Side-chain changes in a minibinder against the GINS protein PSF3

The target is DNA replication complex GINS protein PSF3 from Parasitengona, possibly a single domain of it.

Target sequence: MDSQSSSSSARLPRDYTSLNSLSALSKRVTVRFIRTVQHLGFIDAASDSEDIAAGTQLELPLWLANKLLEEQLVTIDLPKGFNEQYRDILEADASVVDLHKLGPDFYKFGGELSKSNIPESEEIAKTMVETFHQRIHKIMDYSLNASGDTPFEMAAFQNTLDNVELELFEEGKKCSKELKKWENRTLGKICANDKVVGLKKRKLAELELKEPSNNSHN

Starting binder sequence: DEDDESDIDFDLLLVLVLEFIKKYPDSPYSPFLALVFSRLVLKRVKENDFEDPETKERLKELKKLFKERFEDEDDDEFLEFLKELKKVI

The predicted pose of the binder on its target:
């Protein structure tokens, strides 16, 4: 009777607002008013009208847009990276998309959008999880091989990353560099991904075995 | 003087990595990702008191998942990770 723990794993954080979430809620979104709203004309700096007319588009902080969504006064025009066209592009092959160009805070902003009272919220959450999953293999592979001889290719790849992905990438580079330094202490410089792959296989084998394993085959 | 962008992304990163390890336990990159992410977790654990209950529950889930993945593990780095994580959650 323990089906509940596996079914909850697909969801982004819902309820607790951290200081990090507050900064994301200050990011601006385009809203469209679906009805005329009296006495709020001061929100539209480009208008002298006392009211906001139906059909008016404004860029508002997400926290304010969310309040207006709760009152059913607006719809949100999704940013490029989150509209249906881009969700389809990401679903097809997220690994070739330049997320940094779409927005360096793609996952953070998408996470807040997925909490908003909009019809696309569940599809956005799904797209973000799947996008991360499609891209993470390449991120880890490049970070493991960061001490290689391809600084231009590495910089080009790094420039496509969202901030969350970049943090993983940078720590992976640091970890890989420390692993390589350990190997080089004993025998001098070893130029090959084979040693780093061997370390990965040893750690994987240790994960799968219950007894200590001696790689020298006693 | 801008705020610490890495702190902003930690809760989201925790969710994304946790979901990946659960969904792809046989990925050849999961052990390396687990190692890399454990280093990021320890860095955050030492810098912050986690007050968000949802984040604490996800950290407990991560600890459980990593422990199950490393049953009978003698790796000192990983045992230190589990010890430090237990102090926070």
């Amino acid at each position: 009777m323990d089906s509940q723990s596996s079914s909850s794993s697909a969801r982004l954080p819902r309820d607790y607002t951290s200081l990090n979430s507050l900064s994301a809620l200050s990011k601006r979104v385009t809203v469209r008013f679906i009805r005329t709203v009296q006495h709020l004309g001061f929100i539209d700096a480009a208008s002298d009208s006392e009211d906001i007319a139906a059909g008016t588009q404004l860029e508002l902080p997400l926290w304010l847009a969310n309040k207006l969504l709760e009152e059913q006064l607006v719809t949100i025009d999704l940013p490029k990276g989150f509209n249906e066209q881009y969700r389809d592009i990401l679903e097809a092959d997220a690994s070739v998309v330049d997320l940094h160009k779409l927005g360096p805070d793609f996952y953070k902003f998408g996470g807040e959008l997925s909490k908003s009272n909009i019809p696309e919220s569940e599809e956005i959450a799904k797209t973000m999880v799947e996008t991360f999953h499609q891209r993470i293999h390449k991120i880890m592979d490049y970070s493991l091989n960061a001490s290689g001889d391809t600084p231009f290719e590495m910089a080009a790849f790094q420039n496509t990353l969202d901030n969350v992905e970049l943090e993983l990438f940078e720590e992976g580079k640091k970890c890989s560099k420390e692993l390589k330094k350990w190997e080089n202490r004993t025998l001098g410089k070893i130029c090959a991904n084979d040693k780093v792959v061997g370390l990965k296989k040893r750690k994987l084998a240790e994960l799968e075995l219950k007894e200590p394993s001696n790689n020298s085959h006693n | 003087d801008e705020d610490d962008e890495s702190d902003i992304d930690f809760d989201l990163l925790l969710v994304l990595v946790l979901e990946f390890i659960k969904k792809y336990p046989d990925s050849p990159y999961s052990p390396f990702l687990a190692l890399v992410f454990s280093r990021l977790v320890l860095k955050r654990v030492k810098e912050n008191d986690f007050e968000d209950p949802e984040t604490k529950e996800r950290l407990k889930e991560l600890k459980k998942l990593f422990k199950e993945r490393f049953e009978d593990e003698d790796d000192d780095e990983f045992l230190e990770f589990l010890k430090e994580l237990k102090k926070v959650i």

All structures and outcomes described here come from computed predictions of the interface, and no affinity has been measured.

Trial 1 combines R39W and E73K, and the pair is predicted to be severely damaging. In the starting design, Arg39 on binder helix 2 lies against target Glu171 and Cys175 and forms salt bridges with Glu171 and Glu178, while binder Glu73 has no stable target contact. The variant cannot be placed reliably on the target. Losing a positive charge beside an acidic patch is a plausible cause, but neither change is tested alone. Both are discarded.

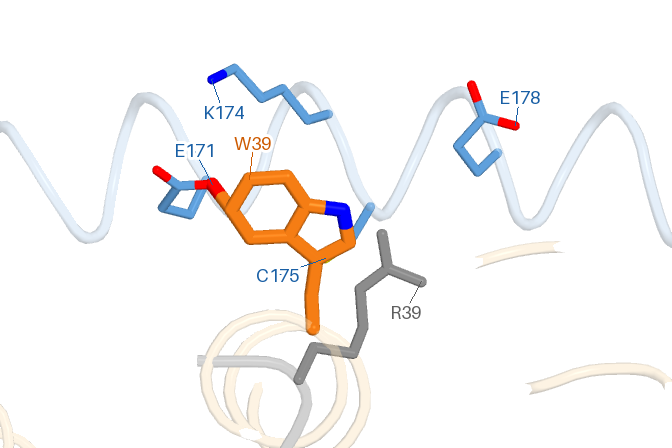
R39W near target Glu171, Lys174, Cys175 and Glu178, with the old side chain gray, the new one orange and target residues blue. These views use one predicted model apiece and draw its polar contacts as dashes; the text follows the consensus of the predictions, so the two can differ.

Trial 2, E73Q, is predicted to be tolerated, with no appreciable gain or loss. The pose shifts, but this position on binder helix 4 makes no lasting target contact as either the acid or the amide. Its negative charge appears dispensable. The starting sequence remains the working design.

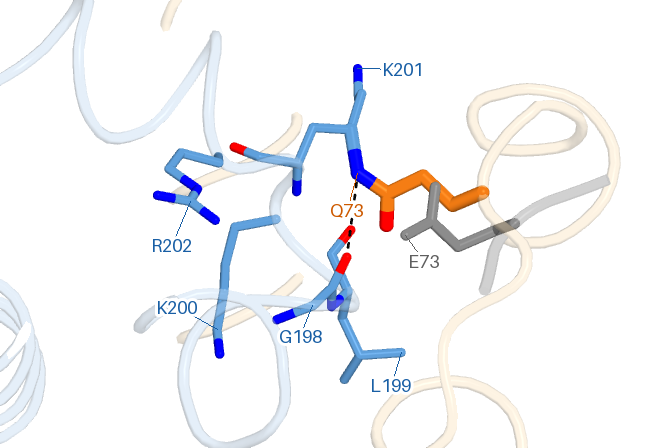
E73Q near target residues Gly198 to Arg202, with the old binder overlaid on the new pose.

In trial 3, L40I is expected to enhance affinity. Leucine and isoleucine at this helix 2 position both pack against target Glu167, Leu168 and Glu171, although the pose adjusts. Branching closer to the backbone may fit the surface better, but the unchanged partners leave the gain unexplained. Ile40 enters the working design.

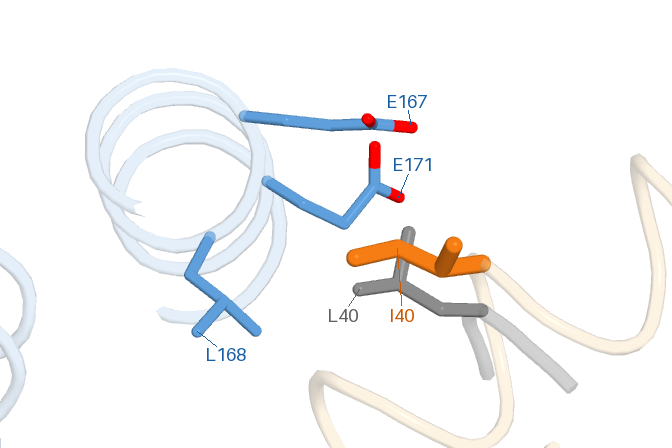
L40I beside target Glu167, Leu168 and Glu171.

Trial 4 introduces D72N, which is expected to leave affinity about the same. Neither Asp72 nor Asn72, in a binder loop, engages the target consistently, so removing the charge costs no interaction even though the pose moves. The change is not kept.

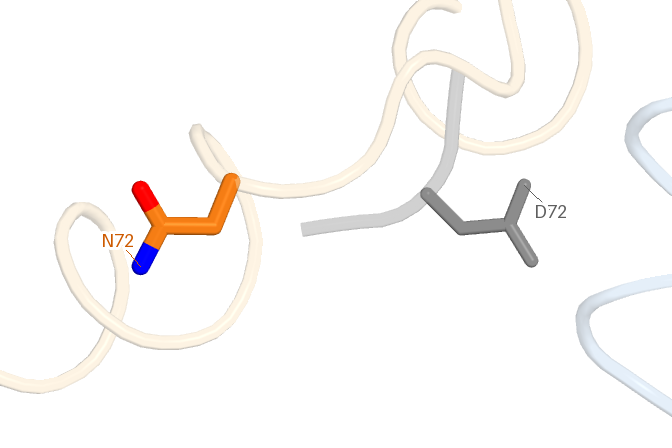
D72N with the old binder overlaid on the new pose and no target residue close enough to draw.

S6A, in trial 5, is predicted to be tolerated without benefit. Ser6 on binder helix 1 has no persistent target partner, and alanine finds none in the shifted pose. The hydroxyl seems to contribute little, and the working design is unchanged.

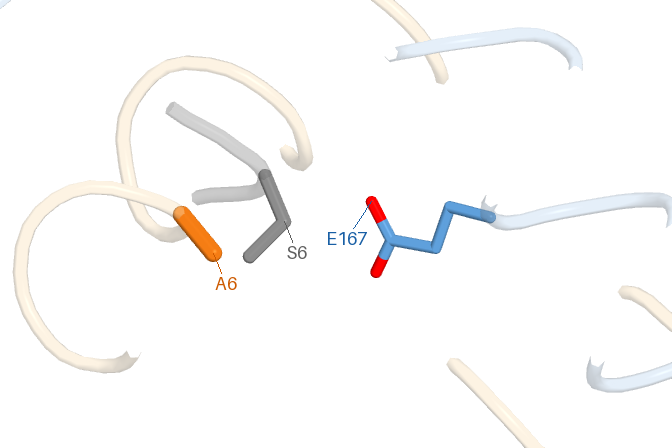
S6A near target Glu167.

Trial 6 tests S6I, and the predicted effect is again neutral. The larger, nonpolar side chain also makes no stable target contact as the pose adjusts, suggesting that hydrophobic bulk is of little use here. Ser6 stays.

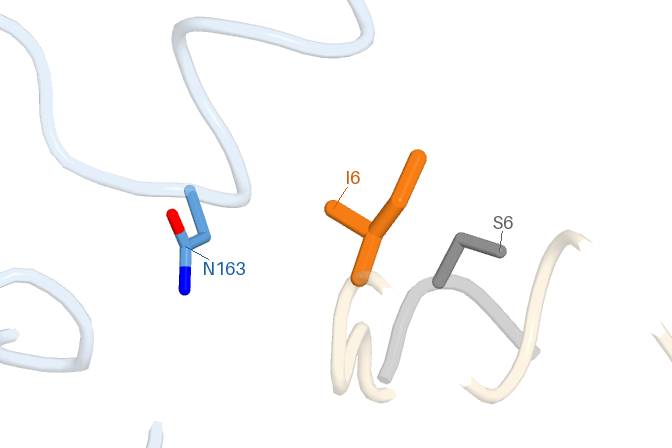
S6I near target Asn163, with the old binder overlaid on the new pose.

In trial 7, L33Q is expected to reduce affinity sharply. Leu33 on binder helix 2 rests on target Ile136 and Met140, whereas the glutamine variant yields no dependable model of the complex. Burying an amide against these nonpolar side chains probably strips it of water without supplying hydrogen-bond partners. Leu33 is retained.

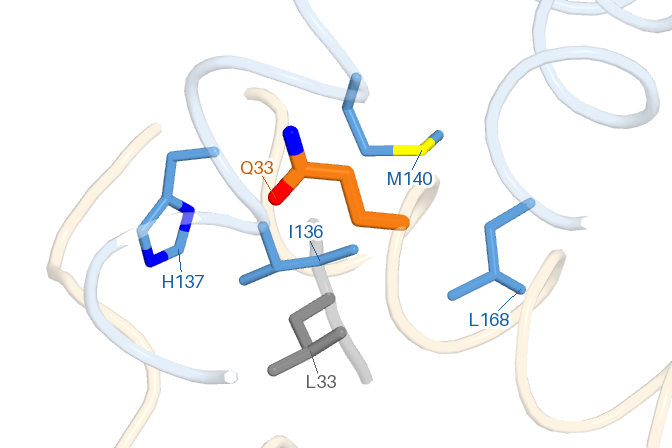
L33Q among target Ile136, His137, Met140 and Leu168.

Trial 8, E19W, is predicted to be damaging. Glu19 on binder helix 1 only grazes target His133. Tryptophan packs against target Val129, but the pose shifts and binder Leu13 and Val17 both lose target Phe132. The large ring seems to gain a peripheral contact at the expense of more central packing, and it is dropped.

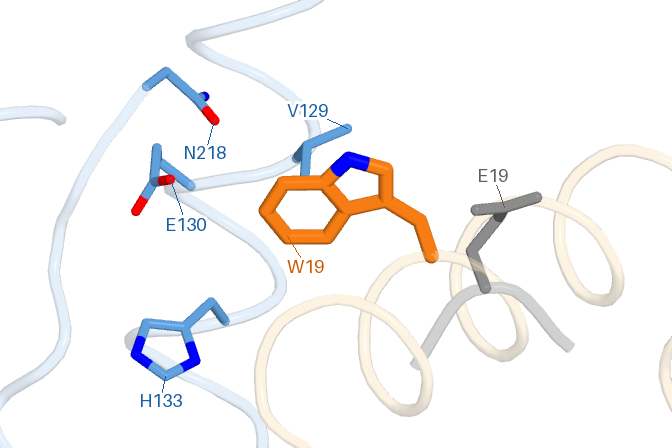
E19W near target Val129, Glu130 and His133.

With L12F in trial 9, affinity is expected to fall. Leu12 on binder helix 1 packs against target Tyr107, and phenylalanine keeps that contact while also reaching Gly111 and Met128. In the altered pose, binder Phe32 gains target Leu179 and binder Val36 gains target Leu168. These additions do not explain the decline, though the rigid ring may seat the helix less well. The working design keeps Leu12.

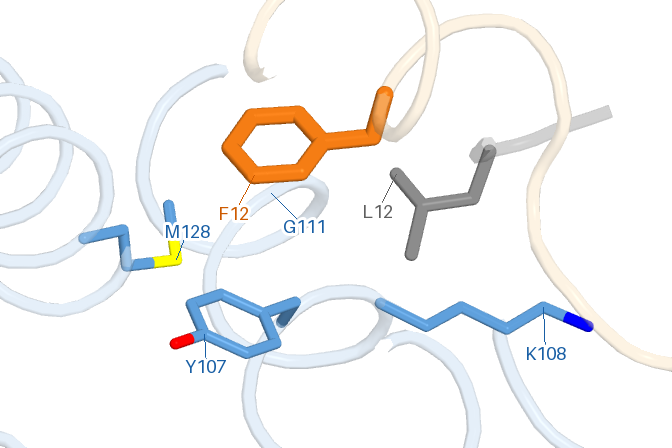
L12F beside target Tyr107, Lys108, Gly111 and Met128.

Trial 10 makes the change L16I, which is predicted to be severely damaging. Leu16 on binder helix 1 spans target Tyr107, Val129 and Phe132, but isoleucine reaches only Phe132. As the binder moves, its Val17 loses target Phe132, and its Tyr29 and Phe32 lose target Met140. Binder Lys23 gains a salt bridge to target Glu130 and binder Val36 meets Met140, without making up the deficit. The swap that is favored at position 40 is rejected here, probably because this pocket needs leucine's shape.

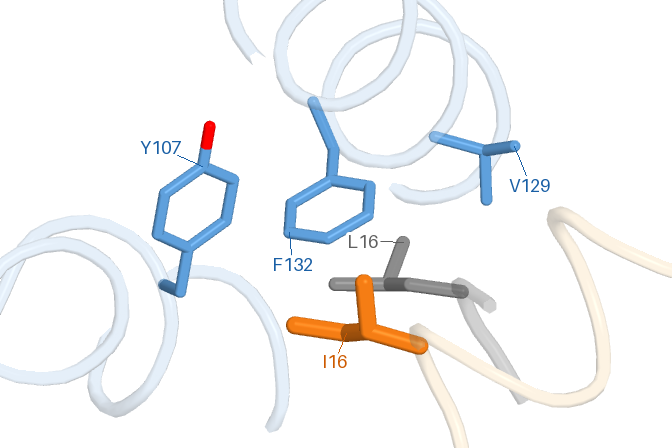
L16I against target Tyr107, Val129 and Phe132.

L33G, in trial 11, is expected to reduce affinity. Glycine gives up the packing of binder Leu33 on target Ile136 and hardly reaches Met140, which binder Tyr29 also loses. In the new pose, binder Val36 and Phe37 take up Met140 and Ile136 respectively, and binder Ile8 meets target Val164. This repacking may explain why glycine fares less badly than glutamine, but both results point to a need for nonpolar bulk. Leu33 stays.

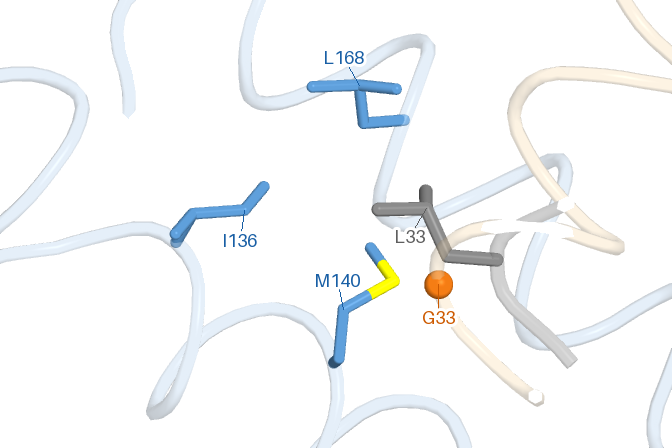
L33G near target Ile136, Met140 and Leu168.

Trial 12, I40V, is predicted to be damaging. The shorter side chain keeps target Glu167 and Glu171 but loses Leu168. The pose shifts, separating binder Leu13 from target Phe132 and Val164 and breaking the salt bridge from binder Lys43 to target Glu171. Binder Val36 picks up Leu168 and binder Lys23 pairs with target Glu130, apparently too little to compensate. Since leucine and isoleucine both reach Leu168, valine is probably too small, and Ile40 is kept.

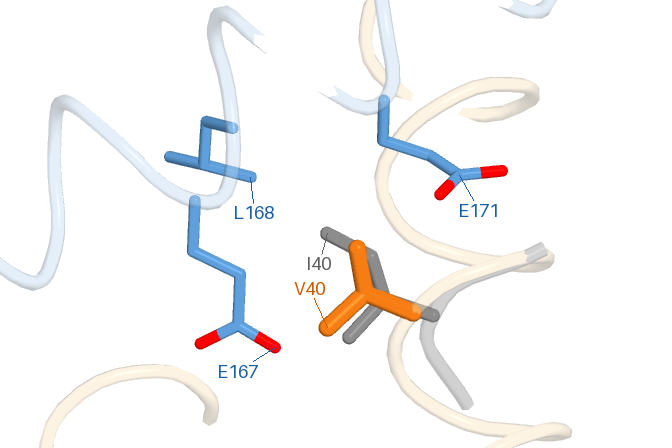
I40V beside target Glu167, Leu168 and Glu171.

Trial 13 pairs L16P with F20Y, and a large reduction in affinity is expected. Binder Pro16 keeps target Phe132 and makes a backbone hydrogen bond to His133, but loses Tyr107 and Val129. Binder Tyr20 preserves phenylalanine's packing on target His133, Ile136 and His137 and adds a hydrogen bond to His137. The shifted pose also separates binder Tyr24 from His133 and puts binder Asp9 near the like charge of target Glu112, while binder Leu35 and Asp75 gain target Trp182 and Arg185 respectively. Proline tends to disrupt helices and sheds the same partners as Ile16, making it the likelier cause, though the changes are not separated. Neither is kept.

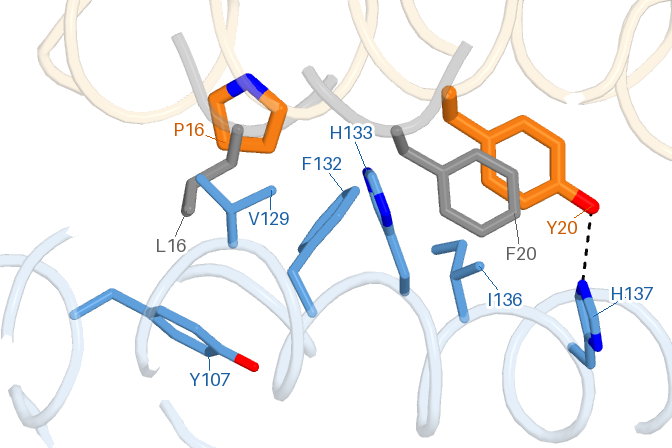
L16P and F20Y with target Tyr107, Val129, Phe132, His133, Ile136 and His137.

In trial 14, I40V together with D72S is predicted to be damaging. Binder Val40 again misses target Leu168, binder Leu13 loses target Phe132, and binder Lys23 and Val36 make the same gains as in trial 12. Ser72, like the aspartate, has no regular target partner. The resemblance to I40V alone suggests that valine accounts for the decline, and both changes are set aside.

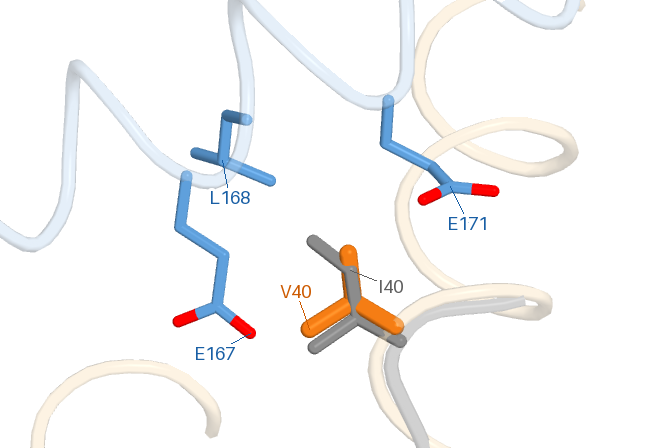
I40V beside target Glu167, Leu168 and Glu171, with the old binder overlaid on the new pose.

Trial 15 combines L13M and D72T, which together are predicted to be advantageous. Leu13 on binder helix 1 packs against target Phe132, Val164 and Leu168. In the adjusted pose, methionine keeps Val164 and Leu168 and exchanges Phe132 for Glu167, while binder Thr72 makes no sustained target contact. The flexible methionine may follow this surface more closely, but its contribution is not isolated. Both changes join Ile40 in the working design.

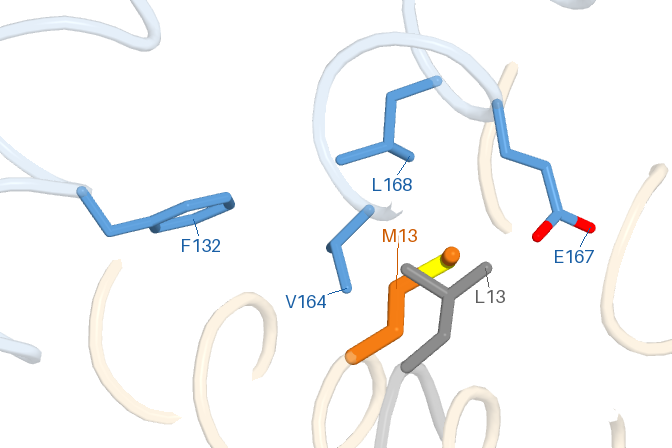
L13M among target Phe132, Val164, Glu167 and Leu168.

D9Q, in trial 16, is expected to enhance affinity. Asp9 on binder helix 1 only brushes target Lys108. Glutamine packs against target Asn163 and Val164 and hydrogen-bonds to the Asn163 backbone and to Glu167. With the accompanying shift, binder Glu5 gains hydrogen bonds to target Ser21 and Ser23, while binder Arg44 loses its salt bridge to Glu167. The longer, neutral amide probably suits this site because it can donate hydrogen bonds where aspartate would be repelled. Gln9 is carried forward.

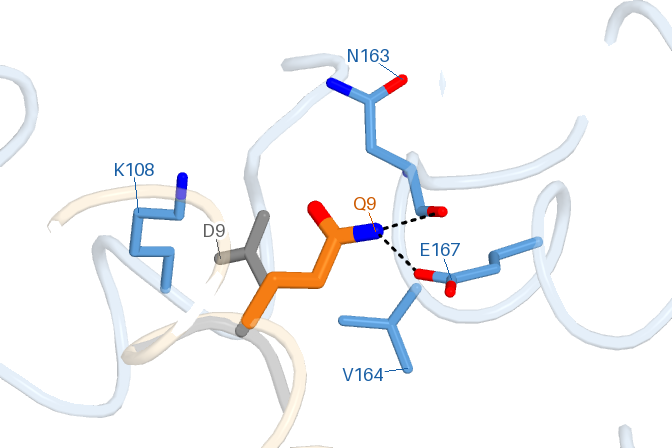
D9Q with target Lys108, Asn163, Val164 and Glu167, with the old binder overlaid on the new pose.

Trial 17, V15E, is predicted to be damaging. Val15 on binder helix 1 lies against target Tyr16, whereas glutamate finds no stable partner. The pose moves, and binder Arg58 also loses Tyr16 while binder Asp11 loses its hydrogen bond and packing with target Thr17. The nonpolar valine seems to help hold this target loop against the binder, and it is retained.

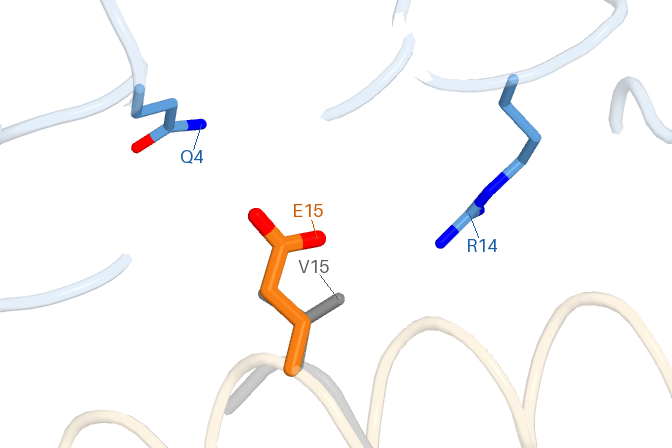
V15E near target Gln4 and Arg14, with the old binder overlaid on the new pose.

In trial 18, I8A with L35Y is expected to reduce affinity. Ile8 on binder helix 1 packs against target Leu19, Asn20 and Ser21, but in the shifted pose alanine reaches only Ser21. On helix 2, Tyr35 keeps leucine's contact with target Cys175 and adds Val196. Lost packing on the target loop may be responsible, but a cost from the larger tyrosine cannot be excluded. Neither change is adopted.

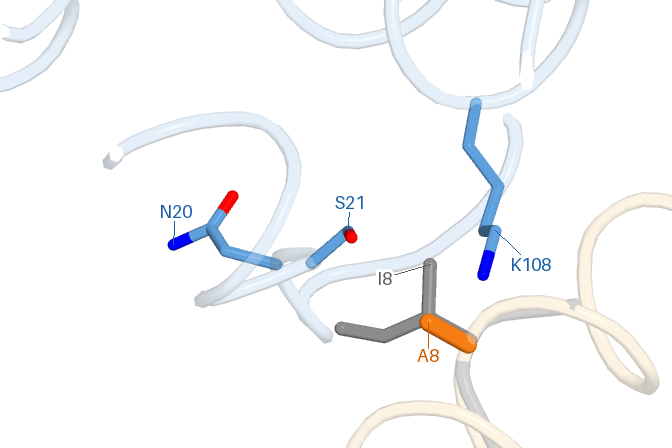
I8A near target Asn20, Ser21 and Lys108, with the old binder overlaid on the new pose.

The best design overall carries D9Q, L13M, L40I and D72T. It is predicted to be far better than the start, and its interface is modelled with confidence.

Final binder sequence: DEDDESDIQFDLMLVLVLEFIKKYPDSPYSPFLALVFSRIVLKRVKENDFEDPETKERLKELKKLFKERFETEDDDEFLEFLKELKKVI

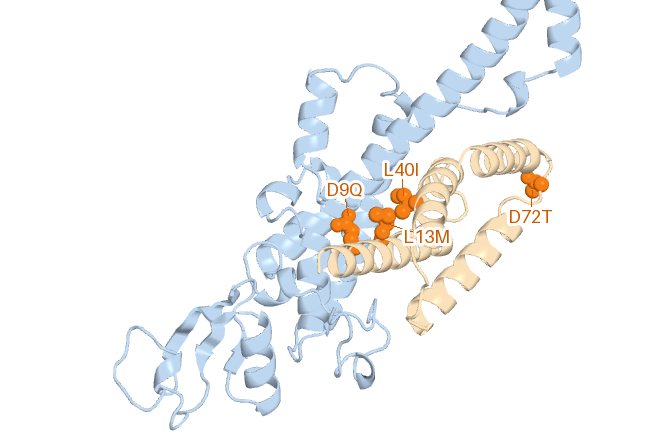
The final complex, with the target pale blue, the binder pale orange and side chains that differ from the start as orange spheres.

For this target, the predictions favor a closely fitted nonpolar core on binder helices 1 and 2. They prefer leucine at position 16 against target Tyr107, Val129 and Phe132, at 33 against Ile136 and Met140, and at 12 against Tyr107. Isoleucine at binder position 40 and, less certainly, methionine at 13 suit the surface around target Leu168. Binder Phe20, Tyr29 and Phe32 add aromatic packing from target His133 to Leu144, although none is tested alone.

At the edges, the predictions favor a hydrogen-bonding amide at binder position 9 for target Asn163 and Glu167, and a nonpolar residue at 15 for target Tyr16. With less direct evidence, they support keeping binder Ile8 on the same target loop and binder Arg39 beside target Glu171 and Glu178. Binder positions 6, 72 and 73 offer little in the single changes tried. The models disfavor isoleucine or proline at 16, a polar or absent side chain at 33, valine at 40, an acid at 15, and large rings at 12 or 19, even where these add contacts.